# Refining a minibinder against a DNA methyltransferase domain

The starting design is a helical minibinder of 84 residues, set against the DNA binding domain protein of a 6-O-methylguanine DNA methyltransferase from the Terrabacteria group.

Target sequence: MDALMTFDESVYAAVRLIPRGRVATYGQIALLCGNPRASRAVGWALRRNPSPGAEIPCHRVVNREGRLAPAFAFGGPGAQRDLLEAEGVPFFADGRVDLKRCAWYGPKEGGSV

Starting binder sequence: SSEAMEKLFEADFLKFITKIMDHPLFKEKTKDPAVRERLIAKYMAKFKVIDRAASEAGTAEADEQFQIDLIDLVDELEAEIEAQ

Predicted starting complex, target first:
């Protein structure tokens, strides 16, 4: 339990770094947390987020295809998309995020937050 | 480890699908305890398959594939609820 809370805290710290208008994949967050094989755990950490709302921008995390989280992770159909579109994130017609235009791969200058 | 994480993820998934079934869009169609029990049993079994596949492969690629498979599984659940 405590180890999962510590991992959860590292996930939240990494997700806070995603700039407005950019997205990261679950795998990219797992890499930043020191374990590139932990993207399942990242997904569940985000779903357990104890600070709902804007403090931790969980809506900026998508899968490697650019697909959004299951609709009810953010309170219903369209909610995550609305948040991302308001931030200028580009979408394909099929509802996937255009990752080539907005994927974020981590801080540009290490240690900068 | 792997087994402890699998049990945690199963508990996380159960909580997640319970929230879906309790959502106002779905609550009336999942109110019958027999319907809920069947849906929980079915989708927990399907979840264990995709989660075990990712865990046994043990690669970053398999974990990313899990994030695709989970969205598909939840879409399937929602469609089945609508058909009730």
């Amino acid at each position: 339990m405590d180890a999962l809370m510590t991992f959860d805290e590292s996930v939240y710290a990494a997700v806070r770094l995603i700039p407005r208008g950019r997205v990261a994949t679950y795998g990219q967050i797992a890499l930043l947390c020191g374990n590139p094989r932990a993207s399942r755990a990242v997904g569940w950490a985000l779903r357990r987020n104890p600070s709902p709302g804007a403090e931790i921008p969980c809506h900026r995390v998508v899968n490697r295809e650019g697909r959004l989280a299951p609709a009810f992770a953010f309170g219903g159909p369209g909610a995550q998309r609305d948040l991302l579109e308001a931030e200028g994130v580009p979408f394909f017609a099929d509802g996937r995020v255009d990752l080539k235009r907005c994927a974020w791969y981590g801080p540009k200058e290490g240690g900068s937050v | 480890s792997s087994e402890a994480m699998e049990k945690l993820f199963e508990a996380d998934f159960l909580k997640f699908i319970t929230k879906i079934m309790d959502h106002p869009l779905f609550k009336e169609k999942t109110k019958d305890p027999a319907v809920r029990e069947r849906l929980i049993a079915k989708y927990m079994a399907k979840f264990k398959v995709i989660d075990r596949a990712a865990s046994e492969a043990g690669t970053a690629e398999a974990d990313e594939q899990f994030q695709i498979d989970l969205i598909d599984l939840v879409d399937e659940l929602e469609a089945e609820i609508e058909a009730q």

The binder's fourth helix supplies much of the interface, presenting acidic side chains to target Arg40, Arg64 and Arg67. Phenylalanines from helices 1 and 3 gather around target Trp44, while the loop after helix 1 rests against target Phe72. All structures and outcomes here come from computer prediction and scoring, not from experiment.

Each variant carries substitutions in the binder and is compared with the incumbent, the best design so far.

## Variant 1

Changing Asp63 to Glu, in helix 4, increases predicted affinity. Both acids form a salt bridge with target Arg40 and hydrogen bonds to the backbone of target Ser39 and Arg40. The contacts hardly differ, but the extra methylene may let the carboxylate reach them more comfortably. Glu63 is carried forward.

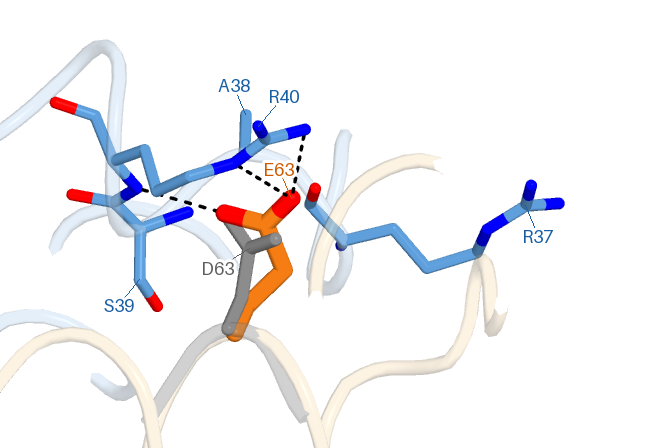
Asp63 (gray) to Glu (orange), with target Arg37, Ser39 and Arg40 in blue. In every panel, a dashed line is a polar contact in that particular model; a bond that most other predictions lack is treated as absent in the text.

## Variant 2

With Asp12 to Ala, in helix 1, the design ranks worse. Alanine still touches target Trp44 but cannot pair with target Arg48, and losing that salt bridge is the likely cost. Asp12 stays.

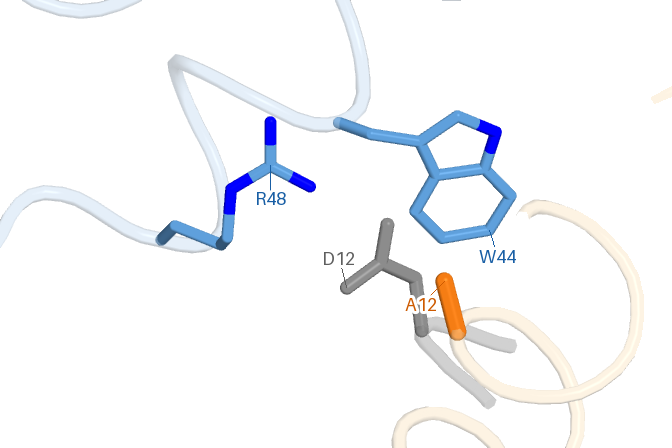
Asp12 to Ala, beside target Trp44 and Arg48.

## Variant 3

Phe9 to Tyr, Asp12 to Tyr, Ser55 to Tyr and Glu63 to Leu together are far inferior by the score. The variant cannot be placed reliably on the target, so its contacts are unknown. Removing the acids that paired with target Arg48 and Arg40 is a plausible cause. The incumbent stands.

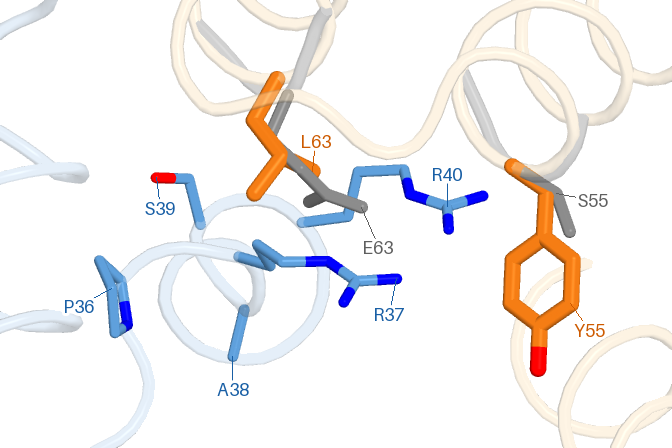
Glu63 to Leu and Ser55 to Tyr, overlaid on the earlier pose near target Arg37, Ser39 and Arg40.

## Variant 4

Glu63 to Gln makes the modelled interaction weaker. The amide is similar in size and still bonds to the backbone of target Arg40, but it loses the salt bridge and the bond to the backbone of target Ser39. Charge therefore seems to matter as well as reach, and Glu63 is retained.

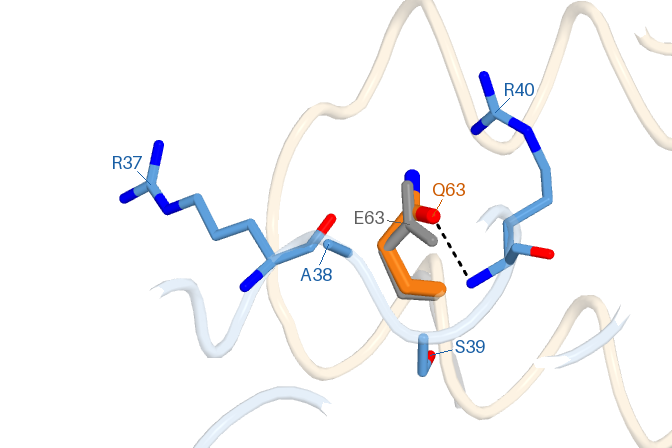
Glu63 to Gln, with target Arg37, Ser39 and Arg40.

## Variant 5

After Glu63 to Tyr, the design is expected to be a much weaker binder. No dependable binding arrangement emerges. A bulky, neutral ring probably cannot replace a carboxylate nestled against backbone amides and an arginine. The substitution is dropped.

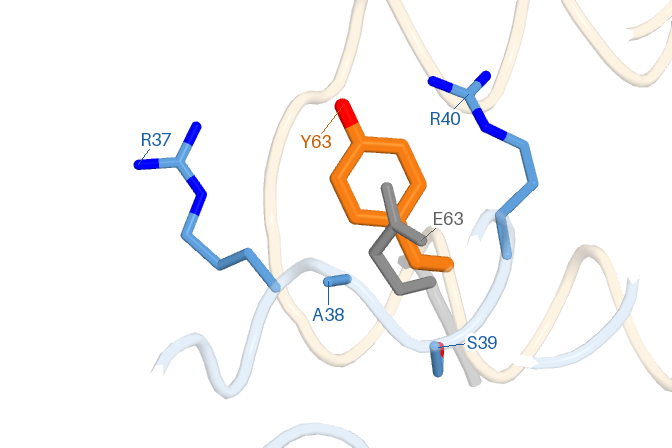
Glu63 to Tyr, near target Arg37, Ser39 and Arg40.

## Variant 6

Pairing Phe16 to Leu with Glu61 to Asp gives a design that ranks better. In helix 1, Leu16 keeps contact with target Trp44 but gives up target Arg47 and Pro70. In helix 4, Asp61 forms a salt bridge with target Arg64, which the incumbent's glutamate only grazes. Either change could be responsible, and both enter the new incumbent.

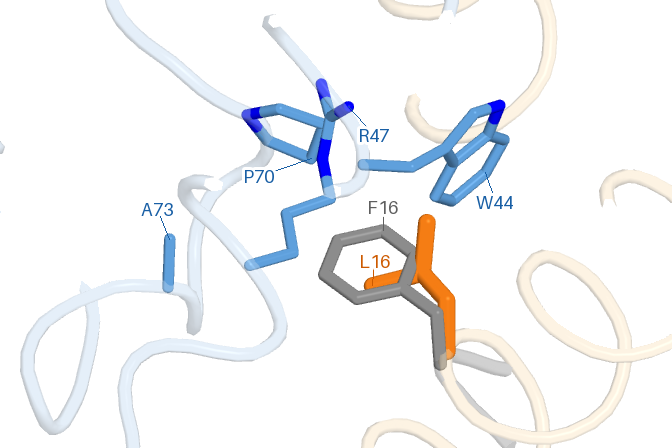
Phe16 to Leu, among target Trp44, Arg47, Pro70 and Ala73.

## Variant 7

Asp61 to Ala with Glu78 to Val leaves predicted affinity about the same. The bridge to target Arg64 disappears, as does the light contact of position 78 with target Ala71 and Phe72. Unless the two changes offset each other, that bridge appears to contribute little. Neither is adopted.

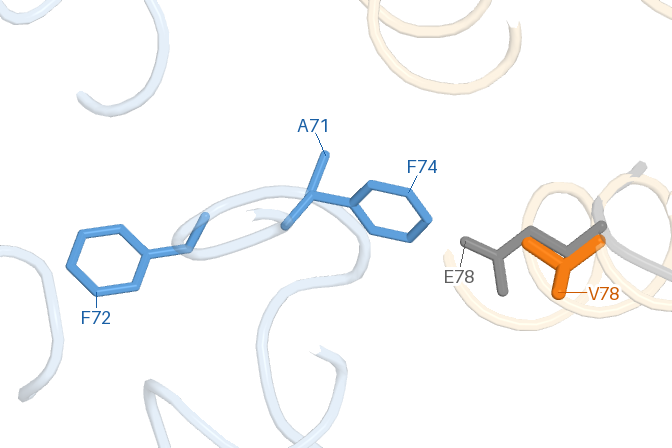
Glu78 to Val, near target Ala71, Phe72 and Phe74.

## Variant 8

When Leu25 to Phe, Ser55 to Val, Asp61 to Phe and Gln67 to His are combined, the modelled interaction gets much weaker. His67, in helix 4, still bonds to the backbone of target Ser39 but loses target Tyr26 and Asn63. Phe25 lets go of target Phe72, and Phe61 lies against target Arg64 without a salt bridge. These losses cannot be weighed separately, and the incumbent remains.

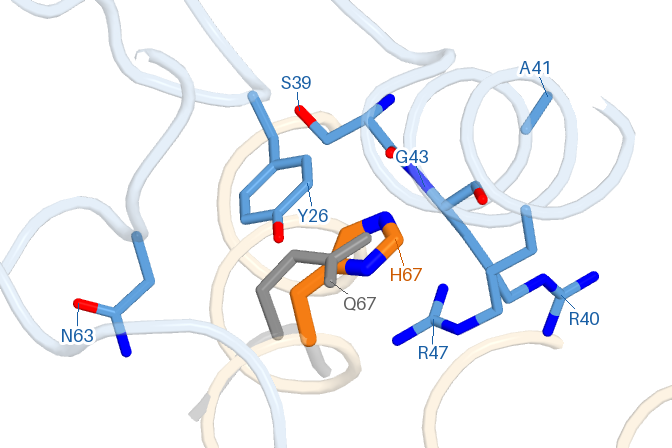
Gln67 to His, among target Tyr26, Ser39, Arg47 and Asn63.

## Variant 9

Ala54 to Leu, Glu63 to Lys, Glu64 to Lys and Phe66 to Leu sharply decrease predicted affinity. The binder's placement becomes uncertain. Lysines now replace acids that sat beside target Arg37, Arg40 and Arg64, so repulsion is a reasonable suspect, though altered packing around target Arg40 may contribute. None is kept.

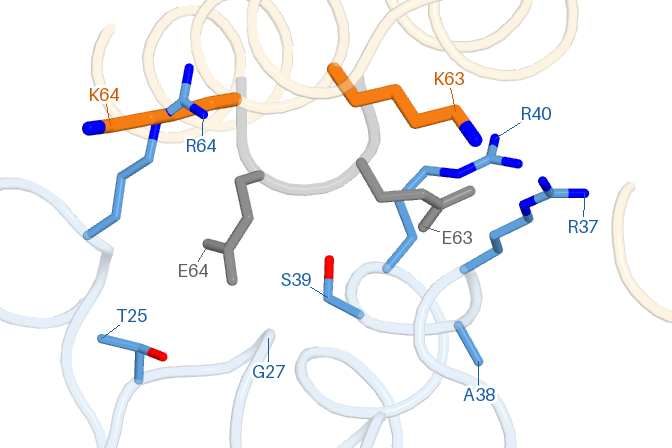
Glu63 to Lys and Glu64 to Lys, overlaid on the earlier pose near target Arg37, Arg40 and Arg64.

## Variant 10

A variant bearing Thr59 to Ile, Glu63 to Arg, Gln65 to Arg and Leu70 to Ala ranks far worse. With no trustworthy complex to inspect, only the old contacts offer clues. The new arginines would bring positive charge toward target Arg40 and Arg64, and alanine would cover less of target Trp44. The incumbent holds.

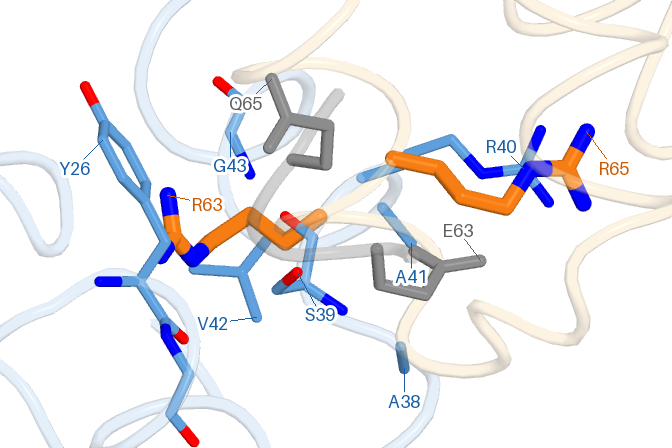
Glu63 to Arg and Gln65 to Arg, overlaid on the earlier pose near target Tyr26, Ser39 and Arg40.

## Variant 11

Asp51 to Asn, in helix 3, is level with the incumbent by the score. A hydrogen bond replaces the salt bridge to target Arg40, and binder Ser55 also bonds to that arginine. A neutral polar group apparently suffices here, unlike at position 63. With no gain, Asp51 stays.

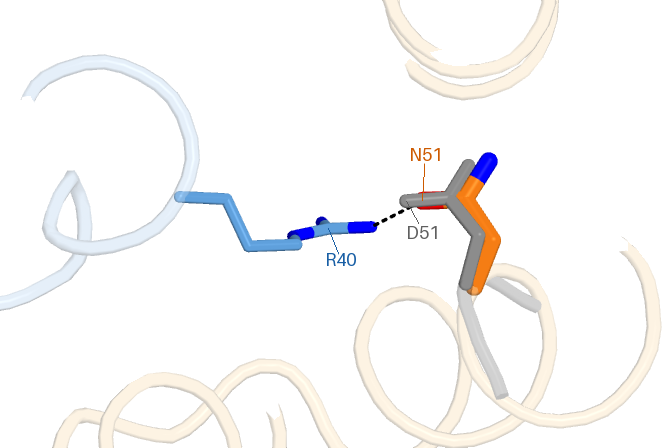
Asp51 to Asn, beside target Arg40.

## Variant 12

With Phe47 to Met and Glu64 to Leu, the design is expected to bind much more weakly. Met47, in helix 3, fails to hold the ring's contact with target Trp44. Leu64 stays against target Arg64 but leaves target Gly27, and binder Glu63 loses its bond to the backbone of target Ser39. Lost aromatic packing, a disturbed polar network or both could explain this. The pair is discarded.

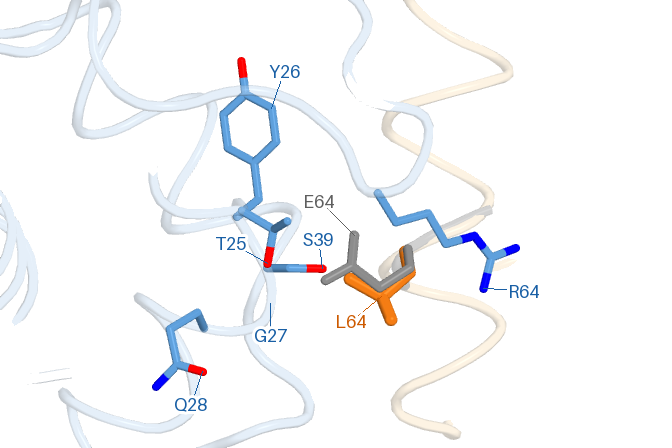
Glu64 to Leu, among target Gly27, Ser39 and Arg64.

## Variant 13

Leu16 to Phe, Ile20 to Gly, Leu25 to Tyr and Ile68 to Asp together are superior by the score. The restored Phe16 extends beyond target Trp44 to target Arg47, Phe72 and Ala73. In helix 4, Asp68 trades nonpolar packing for a hydrogen bond to target Asn63 and a salt bridge with target Arg67, despite the like charge of target Glu65 nearby.

Positions 20 and 25 ease away from target Phe72, while binder Ile17 gains contact with it and binder His23 bonds to the backbone of target Gly75. Credit belongs to the set, which becomes the incumbent.

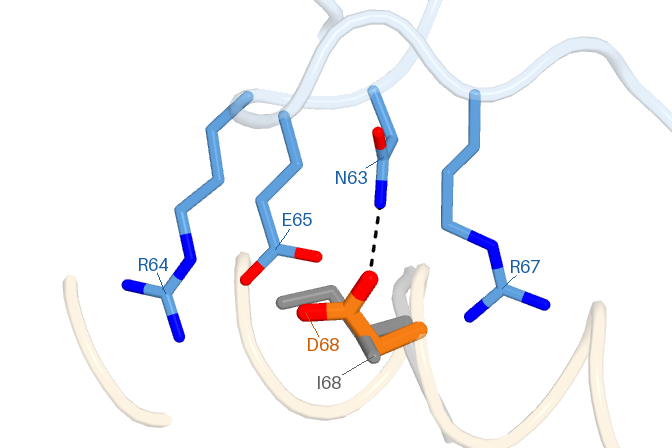
Ile68 to Asp, with target Asn63, Arg64, Glu65 and Arg67.

## Variant 14

Gly20 to Val plus Ala60 to Gln decreases predicted affinity. Gln60 settles against target Pro36, but Val20 finds no lasting partner. Binder Phe16 and Ile17 lose target Phe72, which meets binder His23 and Tyr25 instead. This rearrangement may be the cost, although neither change is tested alone. Both are left behind.

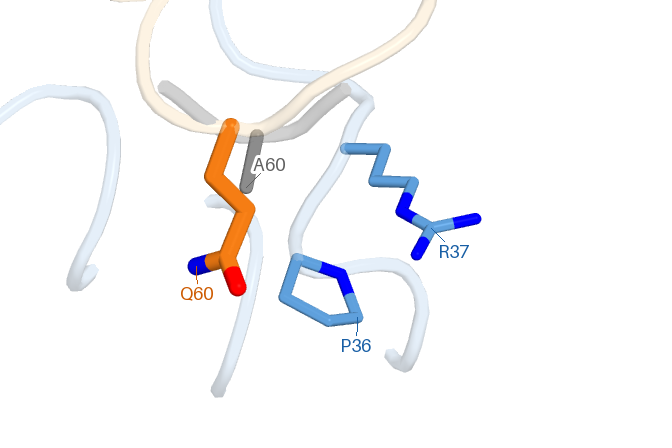
Ala60 to Gln, beside target Pro36 and Arg37.

## Variant 15

Combining Ala54 to Ser and Glu78 to Gln weakens the modelled interaction. Ser54 gains a hydrogen bond to target Arg40 as binder Ser55 loses one. Gln78 still touches target Phe72 but lacks the bonds that the incumbent's glutamate now makes to the backbone of target Ala71 and Phe72. That backbone may prefer a charged acceptor. The incumbent is unchanged.

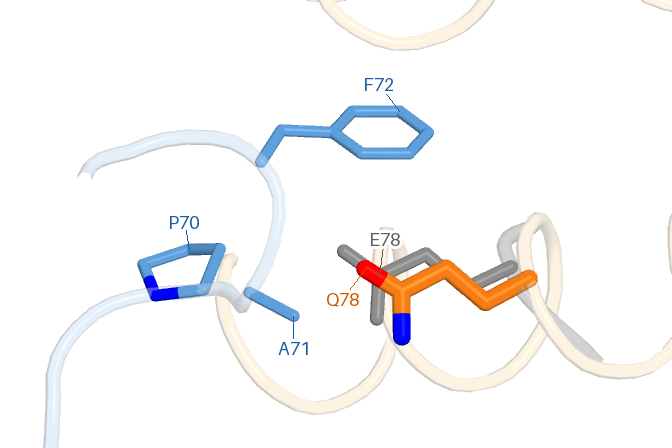
Glu78 to Gln, with target Pro70, Ala71 and Phe72.

## Variant 16

Asp12 to Leu is inferior by the score. Leucine lies against target Trp44 and Arg48 but offers no salt bridge. Since alanine also fell short, the likely requirement is the acid's pairing with the arginine, which added bulk does not replace. Asp12 is kept.

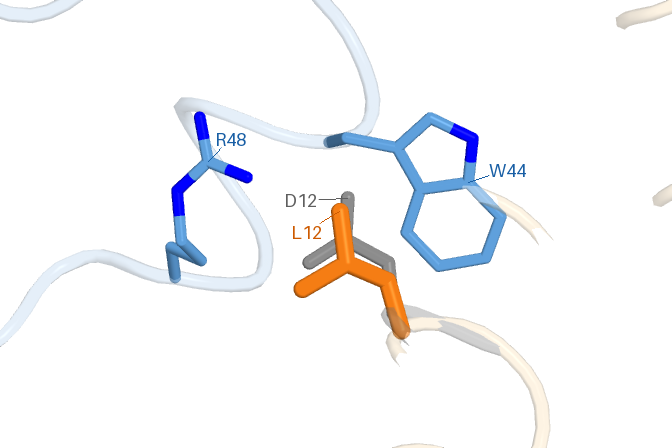
Asp12 to Leu, beside target Trp44 and Arg48.

## Variant 17

On changing Phe26 to Val, in helix 2, the design ranks about the same. Valine gives up most of the contact with target Ala71 and Phe72, while binder Tyr25 picks up target Phe72, Gly75 and Gly76, perhaps compensating. Phe26 remains.

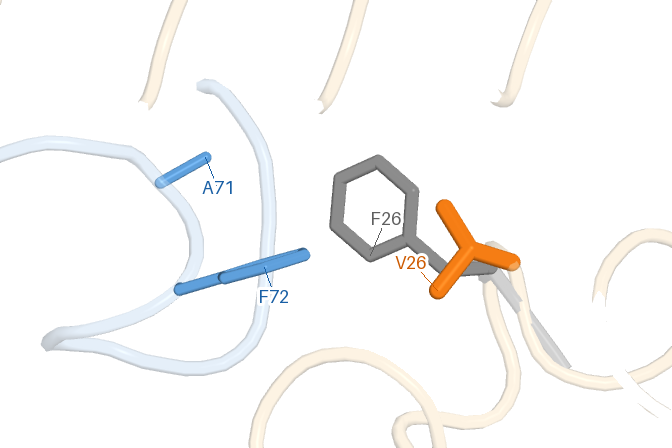
Phe26 to Val, near target Ala71 and Phe72.

## Variant 18

With Ile17 to Lys, Phe26 to Tyr, Ile71 to Thr and Asp72 to Ala, predicted affinity decreases greatly. Lys17 loses target Phe72, the new tyrosine loses target Ala71, and Thr71 scarcely reaches target Asn63 and Arg67. That arginine also loses its salt bridges with binder positions 68 and 72. The damage may be spread over both patches, and the variant is set aside.

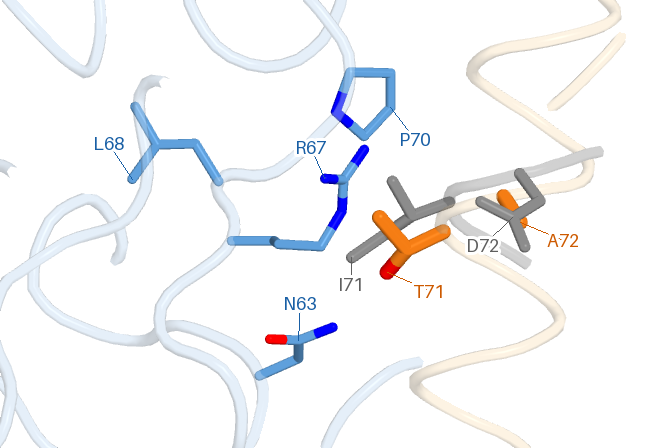
Ile71 to Thr and Asp72 to Ala, with target Asn63, Arg67, Leu68 and Pro70.

## The resulting design

Variant 13 is the best overall and ranks far better than the start, with a confidently predicted interface. It carries Ile20 to Gly, Leu25 to Tyr, Glu61 to Asp, Asp63 to Glu and Ile68 to Asp.

Final binder sequence: SSEAMEKLFEADFLKFITKGMDHPYFKEKTKDPAVRERLIAKYMAKFKVIDRAASEAGTADAEEQFQDDLIDLVDELEAEIEAQ

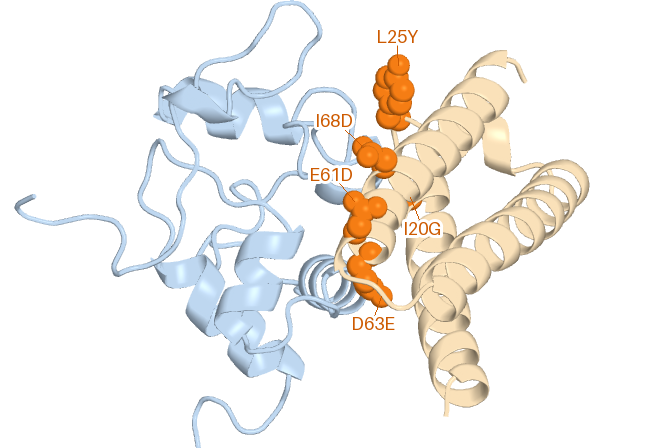
The final complex, with the target pale blue, the binder pale orange and side chains that differ from the start as orange spheres.

## What this target wants

The predictions favor acids facing the target's arginines and exposed backbone. The clearest cases are binder Glu63, at target Ser39 and Arg40, and binder Asp12, at target Arg48. Combined substitutions give less direct support for acids at binder positions 64, 68, 72 and 78, and for Gln67 and Ile71. Charge seems optional at positions 51 and 61.

The favored design also covers target Trp44 and Phe72 with nonpolar side chains, including binder Phe16, Ile17, Phe47 and Leu70, while position 26 tolerates something smaller. The changes to avoid are neutral or positive residues at 63, nonpolar residues at 12, and combinations that add positive charge to the contact face of helix 4 or strip both acids and nonpolar packing from the interface.